The target is the C-terminal domain-containing protein of the chromosomal replication initiator DnaA family, or possibly a single domain of that protein.

Target sequence: MKGNIFEAYANAVAKQFHLELDDIFNKNKRRDLVDARQMLYYLCMERPIRVSYIQRFMSEHGCEVFHSTIIHGYKKAKKMVEEDEDYKAIVNTIELQNLKV

The starting design is a helical minibinder of 85 residues: SLREEVVDIIEDAISVAEEVKKDDPTVSDEDIRILRRLLEKAKRGEATLSDLRELQRVVDELAKHDKDLFRSIRHELRKVIKAAQ

The two are predicted to dock like this:
């Protein structure tokens, strides 16, 4: 169940950021990829999904991340969602699609 | 297993508490030491229901520093305690 939610959010984030799904899990430091991963962490933690699960799901896609990276990314994305109308719109669009299945 | 879930929960709690402490020096070092003691006990398979309740008390205190970061940990811990009763 948590894995299905993670996959749904990963696909939705990729769509909203105009990325391929596999790009989300690319380890490079491109700003758009970093921003997309941080949004993914935000969406997962708001459900809620624990950091250890997020780390495992990222690892299953070949993307090894530290707990601190996930926590930091959550904090940055949360601030952006609070302050940036584009981020709010992305979250609203994804959550209106209702990913609770 | 329940043991593996408890270990994971405590490890997450420590990681989150250490990250919160970077921005909030009022985070209790004693609370983190309690978590580390409970972690070692859980790894040995020796954690009791009383230990899980102590874990819950400590996590609830730490969560006062950042409710959002501890929300999933508190959620999962409630489930584990219910399963252990």
């Amino acid at each position: 169940m948590k894995g299905n939610i993670f996959e749904a959010y990963a696909n939705a984030v990729a769509k909203q950021f105009h990325l391929e799904l596999d790009d989300i899990f690319n380890k490079n430091k491109r700003r758009d990829l970093v921003d997309a991963r941080q949004m993914l962490y935000y969406l997962c933690m708001e459900r809620p999904i624990r950091v250890s699960y997020i780390q495992r799901f990222m690892s299953e896609h070949g993307c090894e991340v530290f707990h601190s990276t996930i926590i930091h990314g959550y904090k940055k994305a949360k601030k952006m969602v609070e302050e940036d109308e584009d981020y709010k719109a992305i979250v609203n669009t994804i959550e209106l699609q209702n990913l609770k299945v | 297993s329940l043991r593996e879930e408890v270990v994971d929960i405590i490890e997450d709690a420590i990681s989150v508490a250490e990250e919160v402490k970077k921005d909030d020096p009022t985070v209790s070092d004693e609370d983190i030491r309690i978590l580390r003691r409970l972690l070692e006990k859980a790894k040995r398979g020796e954690a009791t229901l009383s230990d899980l309740r102590e874990l819950q008390r400590v996590v609830d205190e730490l969560a006062k520093h950042d409710k959002d970061l501890f929300r999933s940990i508190r959620h999962e811990l409630r489930k584990v305690i219910k399963a252990a009763q």

The site on the target is built from helices and a loop. The loop carries P48, I49 and R50, with E46 before it and S52, Y53 and R56 after it. A helical stretch adds H67, I71, H72, Y74, K75 and K78. The binder meets this surface with its first and fourth helices.

Every structure and binding outcome here is computed, and none is measured. Each mutant is made from the best design so far, and mutation positions always refer to the binder.

## Phenylalanine at 68

Is D to F at position 68 a neutral change as far as binding goes? No, it is predicted to be highly detrimental. In helix 4, the binder's D68 lies against the target's Y74 and K78 and forms a salt bridge with that lysine. Phenylalanine replaces the charge with a bulky ring, and the mutant has no reliable bound structure.

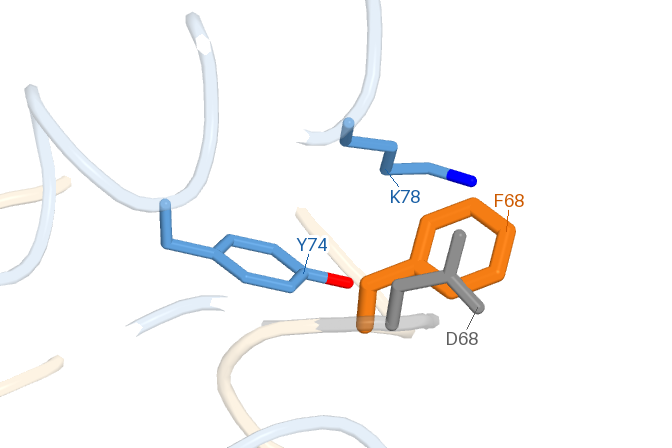
D to F at position 68, with the old side chain gray, the new one orange, and the target's Y74 and K78 blue. Each close-up shows one of several predicted models, with close polar atoms joined by dashes; only those that persist from model to model count as bonds in the text.

## Aspartate at 72

Rank S to D at position 72 against the starting design: which binds more strongly? The starting design does, by a wide predicted margin. The binder's S72 nestles against the target's P48, I49 and R50, whereas the mutant cannot be placed with confidence. There may be too little room beside this loop for a carboxylate and the water it holds.

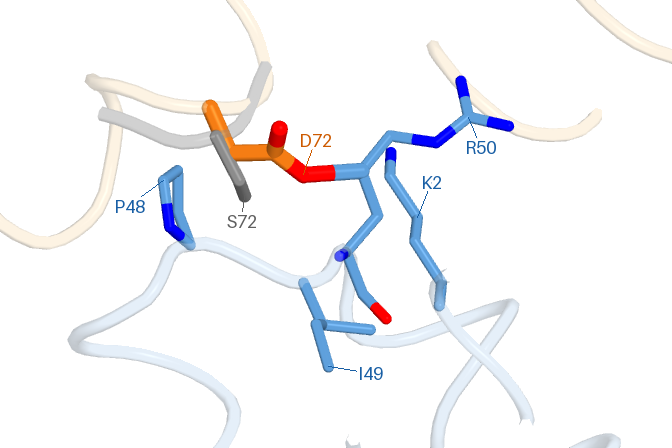
S to D at position 72, with the target's K2, P48, I49 and R50.

## Tryptophan at 69

If L to W at position 69 goes into the binder, is the complex more or less stable? It is predicted to be much less stable. The binder's L69 rests among the target's I71, Y74 and K75. Tryptophan is also hydrophobic, but its double ring probably does not fit there, and no convincing complex emerges.

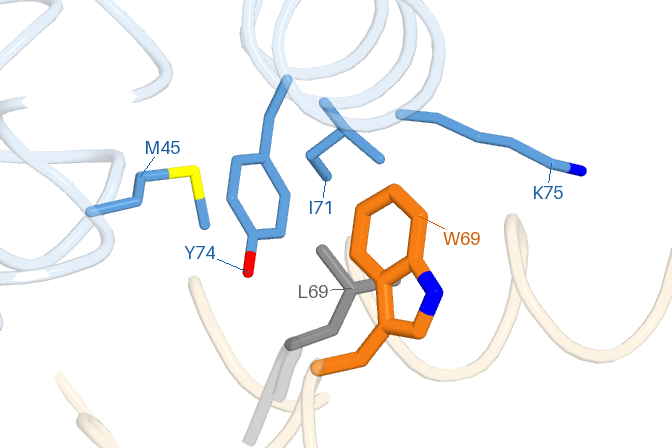
L to W at position 69, with the target's M45, I71, Y74 and K75.

## Glutamine at 8

Is D to Q at position 8 neutral for binding? Yes, it is predicted to be about neutral. In helix 1, the binder trades a salt bridge with the target's R56 for a hydrogen bond, while its V16 gains contact with the target's I71. An uncharged partner for the arginine seems adequate, but the mutation is not carried forward.

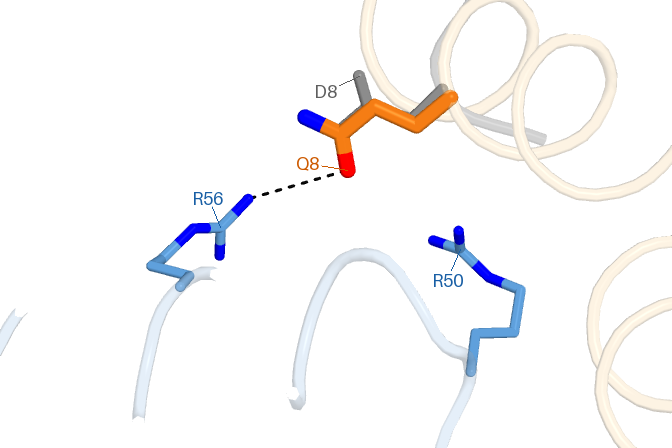
D to Q at position 8, with the target's R50 and R56.

## Phenylalanine at 19

Which binds more strongly, the mutant with E to F at position 19 or the starting design? The mutant is predicted to be stronger and becomes the best design so far. The glutamate touches the target's I71, while the ring lies against both I71 and H72, probably a better cover for this partly nonpolar patch. The binder's D66 also takes over from its D23 in pairing with the target's K75, and helix 4 gives up some contact with the target's P48 and I49.

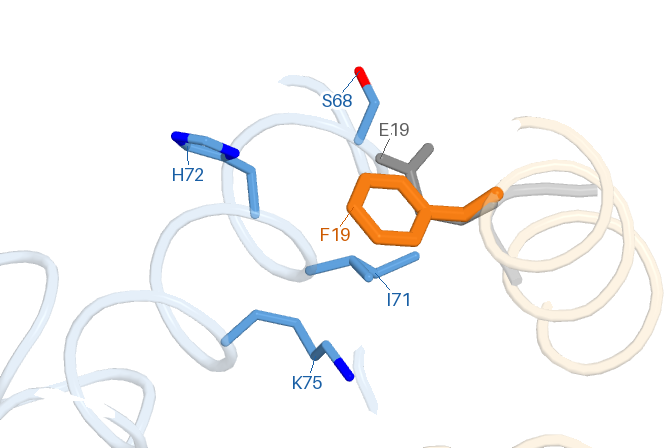
E to F at position 19, with the target's S68, I71, H72 and K75.

## Asparagine at 11

Does E to N at position 11 make the complex more or less stable? More stable, according to the prediction, so N11 joins F19 in the binder. The glutamate has no lasting contact with the target, and the asparagine only grazes the target's H67. Meanwhile the binder's D68 leaves the target's Y74. These contacts do not explain the gain.

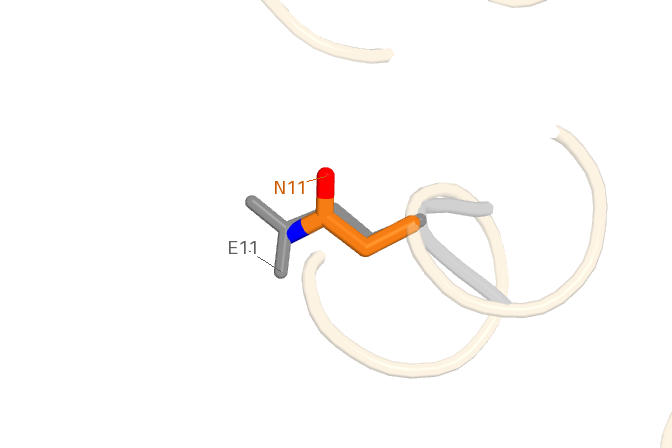
E to N at position 11, with no target residue close enough to draw.

## Glutamate at 73

Is I to E at position 73 a neutral change? No, it is computed to be very harmful. The isoleucine only brushes the target's R50, while the glutamate lies against it, and the binder's D12 and E76 also gain contacts with that arginine. However, the binder's E5 loses its salt bridge to R50 and its hydrogen bond to the target's Y53. Those losses, or the cost of partly burying a charge, may outweigh the gains.

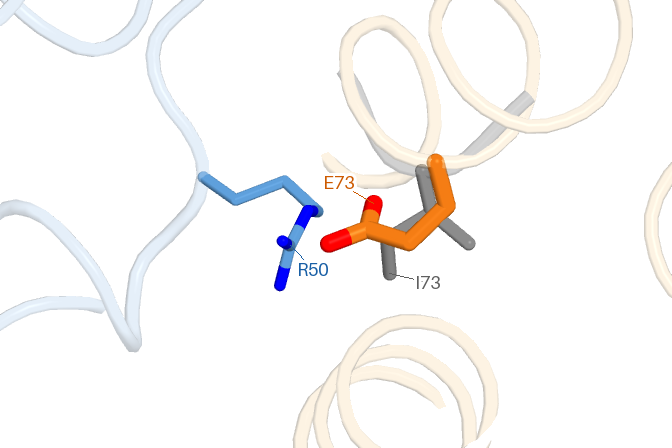
I to E at position 73, with the target's R50.

## Glutamate at 68

Rank D to E at position 68 against the best design so far: which binds more strongly? The prediction favors the design with aspartate. Glutamate still touches the target's K78, but loses the salt bridge and brings its negative charge near the target's E46. The longer side chain appears to put the same charge in a less useful place.

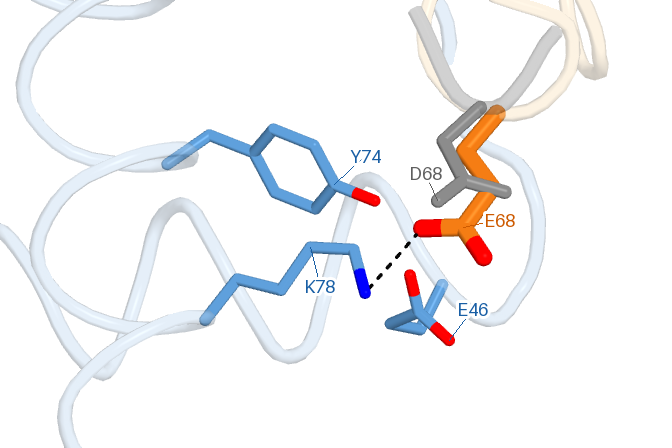
D to E at position 68, with the target's E46, Y74 and K78.

## Aspartate at 15

With S to D at position 15, is the complex more or less stable? It is expected to be far less stable. Both side chains touch the target's H67 and hydrogen-bond to it, and the binder's D68 regains contact with the target's Y74, so the contacts leave the drop unexplained. One possibility is that this spot suits a small, uncharged polar group.

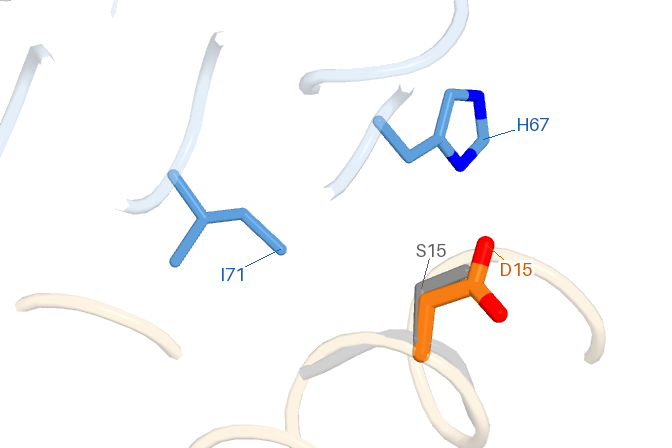
S to D at position 15, with the target's H67 and I71.

## Isoleucine at 75

Is H to I at position 75 neutral as far as binding goes? No, it is predicted to be beneficial, and the binder keeps I75 alongside N11 and F19. Both residues sit against the target's P48, but a hydrocarbon side chain is plausibly the better match for proline's nonpolar ring. The binder's D8 also gains contact with the target's S52, its D12 settles against the target's R50, and its E76 forms a salt bridge with that arginine.

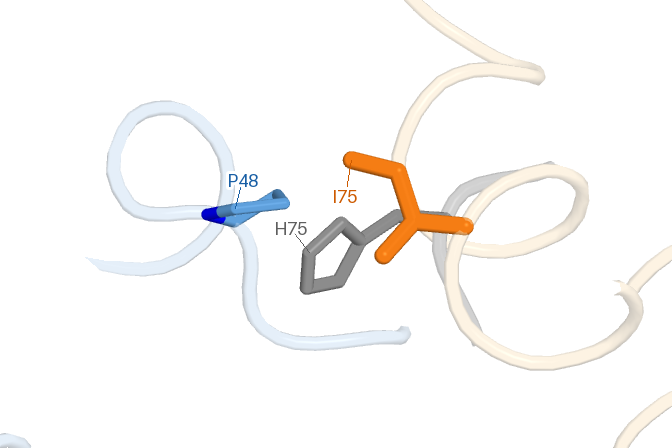
H to I at position 75, with the target's P48.

## Leucine at 8, serine at 12

Take D to L at position 8 together with D to S at position 12: does the mutant or the best design so far bind more strongly? The best design so far is predicted to be much stronger. Its D8 and D12 form salt bridges with the target's R56 and R50 respectively, and D12 hydrogen-bonds to the backbone and side chain of the target's S52. The mutant has no dependable placement, probably because this network is disrupted, though neither mutation can be blamed alone.

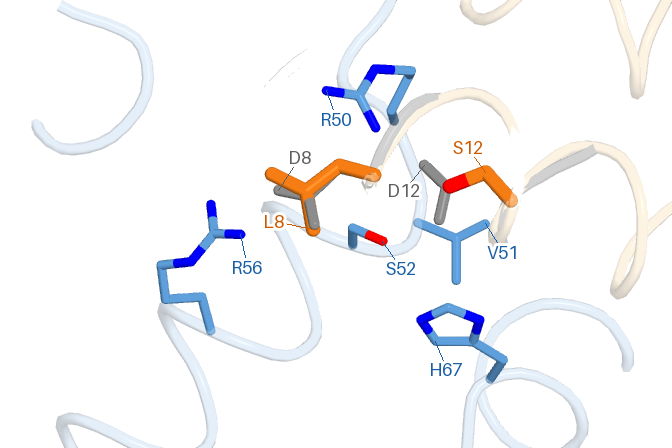
D to L at position 8 and D to S at position 12, laid onto the earlier design's pose, with the target's R50, V51, S52, R56 and H67.

## Valine at 69

If L to V at position 69 goes in, is the complex more or less stable? The modelled complex is less stable. Valine keeps leucine's contacts with the target's Y74 and K75 but no longer reaches I71, and helix 1 loses some packing against the target's R50 and S52. Together with the tryptophan mutant, this suggests that shape matters here as well as hydrophobicity.

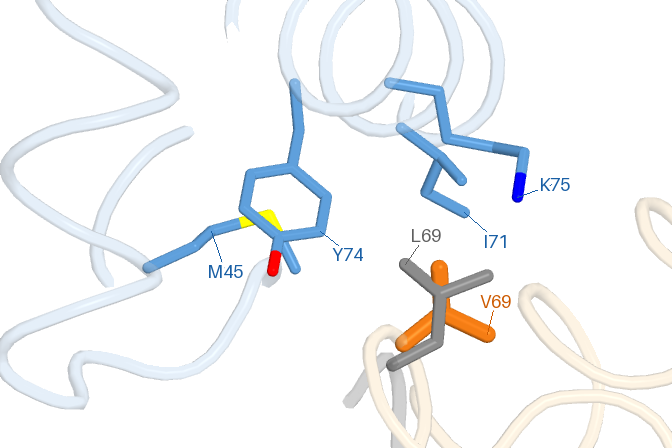
L to V at position 69, with the target's M45, I71, Y74 and K75.

## Isoleucine at 15

Is S to I at position 15 a neutral change? No, predicted binding weakens. Isoleucine stays against the target's H67 but cannot make serine's hydrogen bond. Contacts shift along helix 1, where the binder's I9 leaves the target's R50. As with aspartate, a larger side chain seems a poor substitute for serine and its hydroxyl.

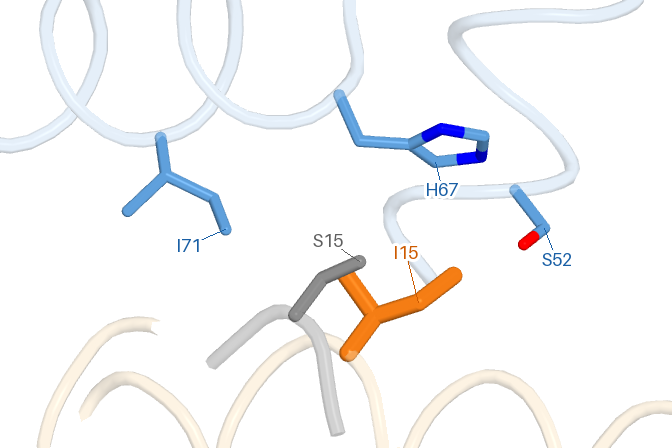
S to I at position 15, with the target's S52, H67 and I71.

## Asparagine at 8

Rank D to N at position 8 against the best design so far: which is stronger? The design with aspartate is computed to bind more strongly. Asparagine loses the salt bridge with the target's R56 and the contact with S52, making a backbone hydrogen bond to the target's R50 instead. The longer glutamine, tried in the starting design, does reach R56, so holding that arginine may be what counts.

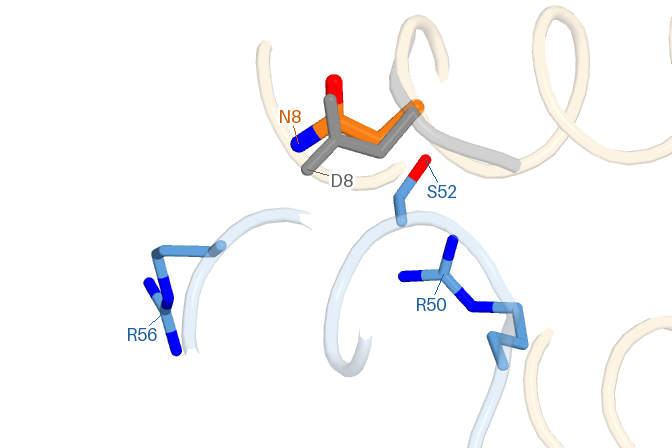
D to N at position 8, with the target's R50, S52 and R56.

## Proline at 69

Does L to P at position 69 leave the complex more or less stable? Far less stable, the prediction says. Where leucine fits against the target's I71, Y74 and K75, proline only skims M45 and Y74. It also lacks a backbone amide hydrogen and may distort helix 4.

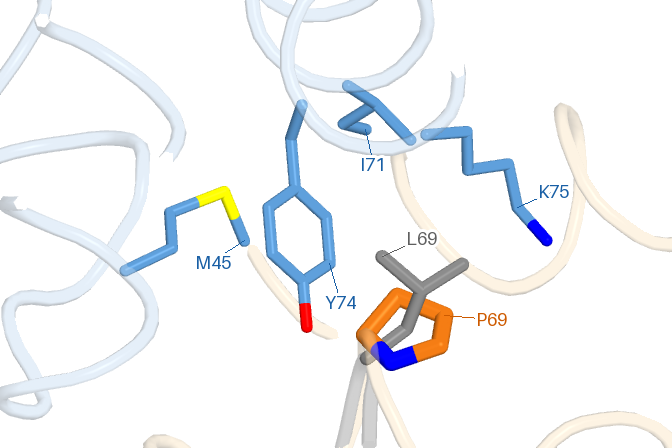
L to P at position 69, with the target's M45, I71, Y74 and K75.

## Aspartate at 72 in a new background

Is S to D at position 72 neutral once the binder carries N11, F19 and I75? No, it is again predicted to be severely detrimental. Serine here lies against the target's P48 and R50, and aspartate yields no trustworthy bound arrangement. The repeat suggests a local problem that the nearby arginine's positive charge cannot offset.

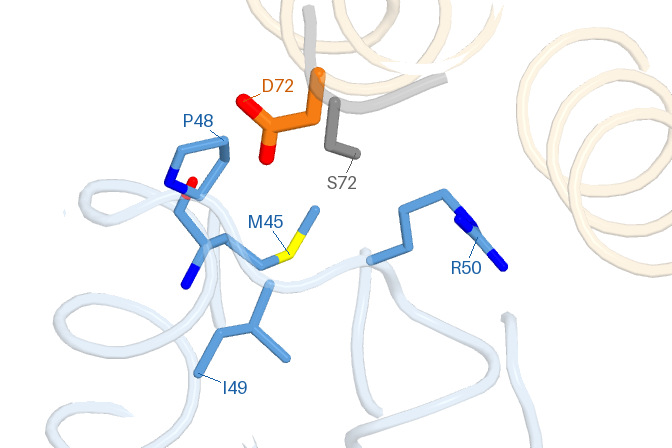
S to D at position 72, with the target's M45, P48, I49 and R50.

## Leucine at 68, isoleucine at 72

Set D to L at position 68 plus S to I at position 72 against the best design so far: which binds more strongly? The best design so far is predicted to be far stronger, and the mutant's position on the target is uncertain. Leucine cannot form aspartate's salt bridge with the target's K78, and isoleucine may crowd the target's P48 and R50 where serine fits. Either or both could be responsible.

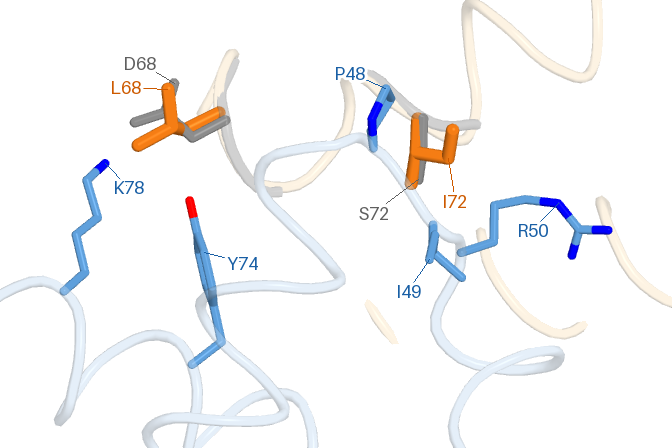
D to L at position 68 and S to I at position 72, laid onto the earlier design's pose, with the target's P48, I49, R50, Y74 and K78.

## Alanine at 72, aspartate at 76

If S to A at position 72 and E to D at position 76 go in together, is the complex more or less stable? It is predicted to be much more stable, and both are kept. Alanine retains serine's contacts with the target's P48 and R50, with no hydroxyl to bury. Aspartate keeps glutamate's packing and salt bridge with R50 but drops the bridge to the target's K2, and the binder's D12 gains contact with the target's V51. The smaller side chains may seat the binder more snugly, but their contributions cannot be separated.

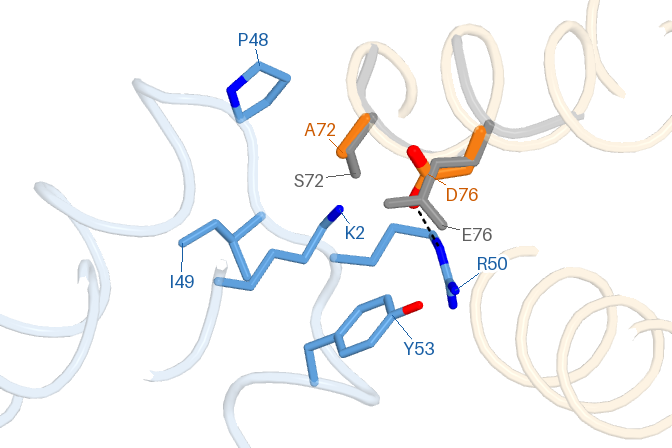
S to A at position 72 and E to D at position 76, with the target's K2, P48, I49, R50 and Y53.

## What this target wants

The best design overall carries N11, F19, A72, I75 and D76. It is predicted to bind far better than the starting design, and its interface is modelled with confidence.

Final sequence: SLREEVVDIINDAISVAEFVKKDDPTVSDEDIRILRRLLEKAKRGEATLSDLRELQRVVDELAKHDKDLFRAIRIDLRKVIKAAQ

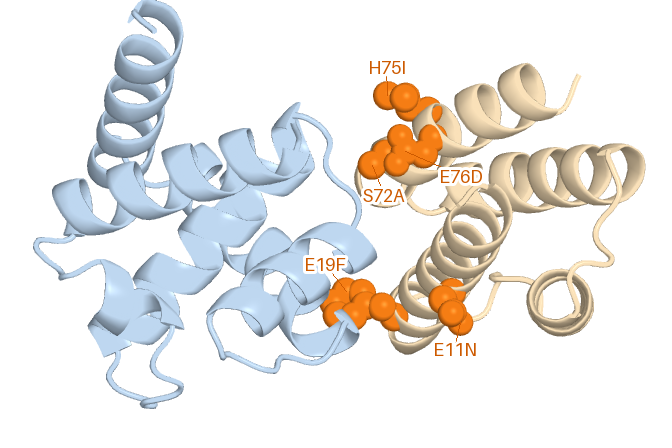
The whole final complex, with the target pale blue, the binder pale orange, and side chains that differ from the start as orange spheres.

Around the target's R50, the predictions favor acidic residues at binder positions 5, 12 and 76, with D12 also hydrogen-bonding to the target's S52. Position 8 does best with a side chain that engages the target's R56, as aspartate and glutamine do. The binder's D66 and D68 pair with the target's K75 and K78, and its R71 pairs with the target's E46.

Along the target's helix bearing I71, they favor phenylalanine at binder position 19 and leucine at 69, with serine at 15 facing the target's H67. Against the target's loop, they favor isoleucine at 73 and 75 and a small, uncharged residue at 72, best of all alanine combined with aspartate at 76. Asparagine is preferred to glutamate at 11, for no evident structural reason.

The predictions argue against adding acids simply because the site is rich in positive charge, since acids fare very poorly at binder positions 15, 72 and 73. They also disfavor isoleucine at 15, asparagine at 8, removing the acids at 8 and 12 together, lengthening D68 or making it hydrophobic, and exchanging L69 for a bulkier residue, a shorter one or proline.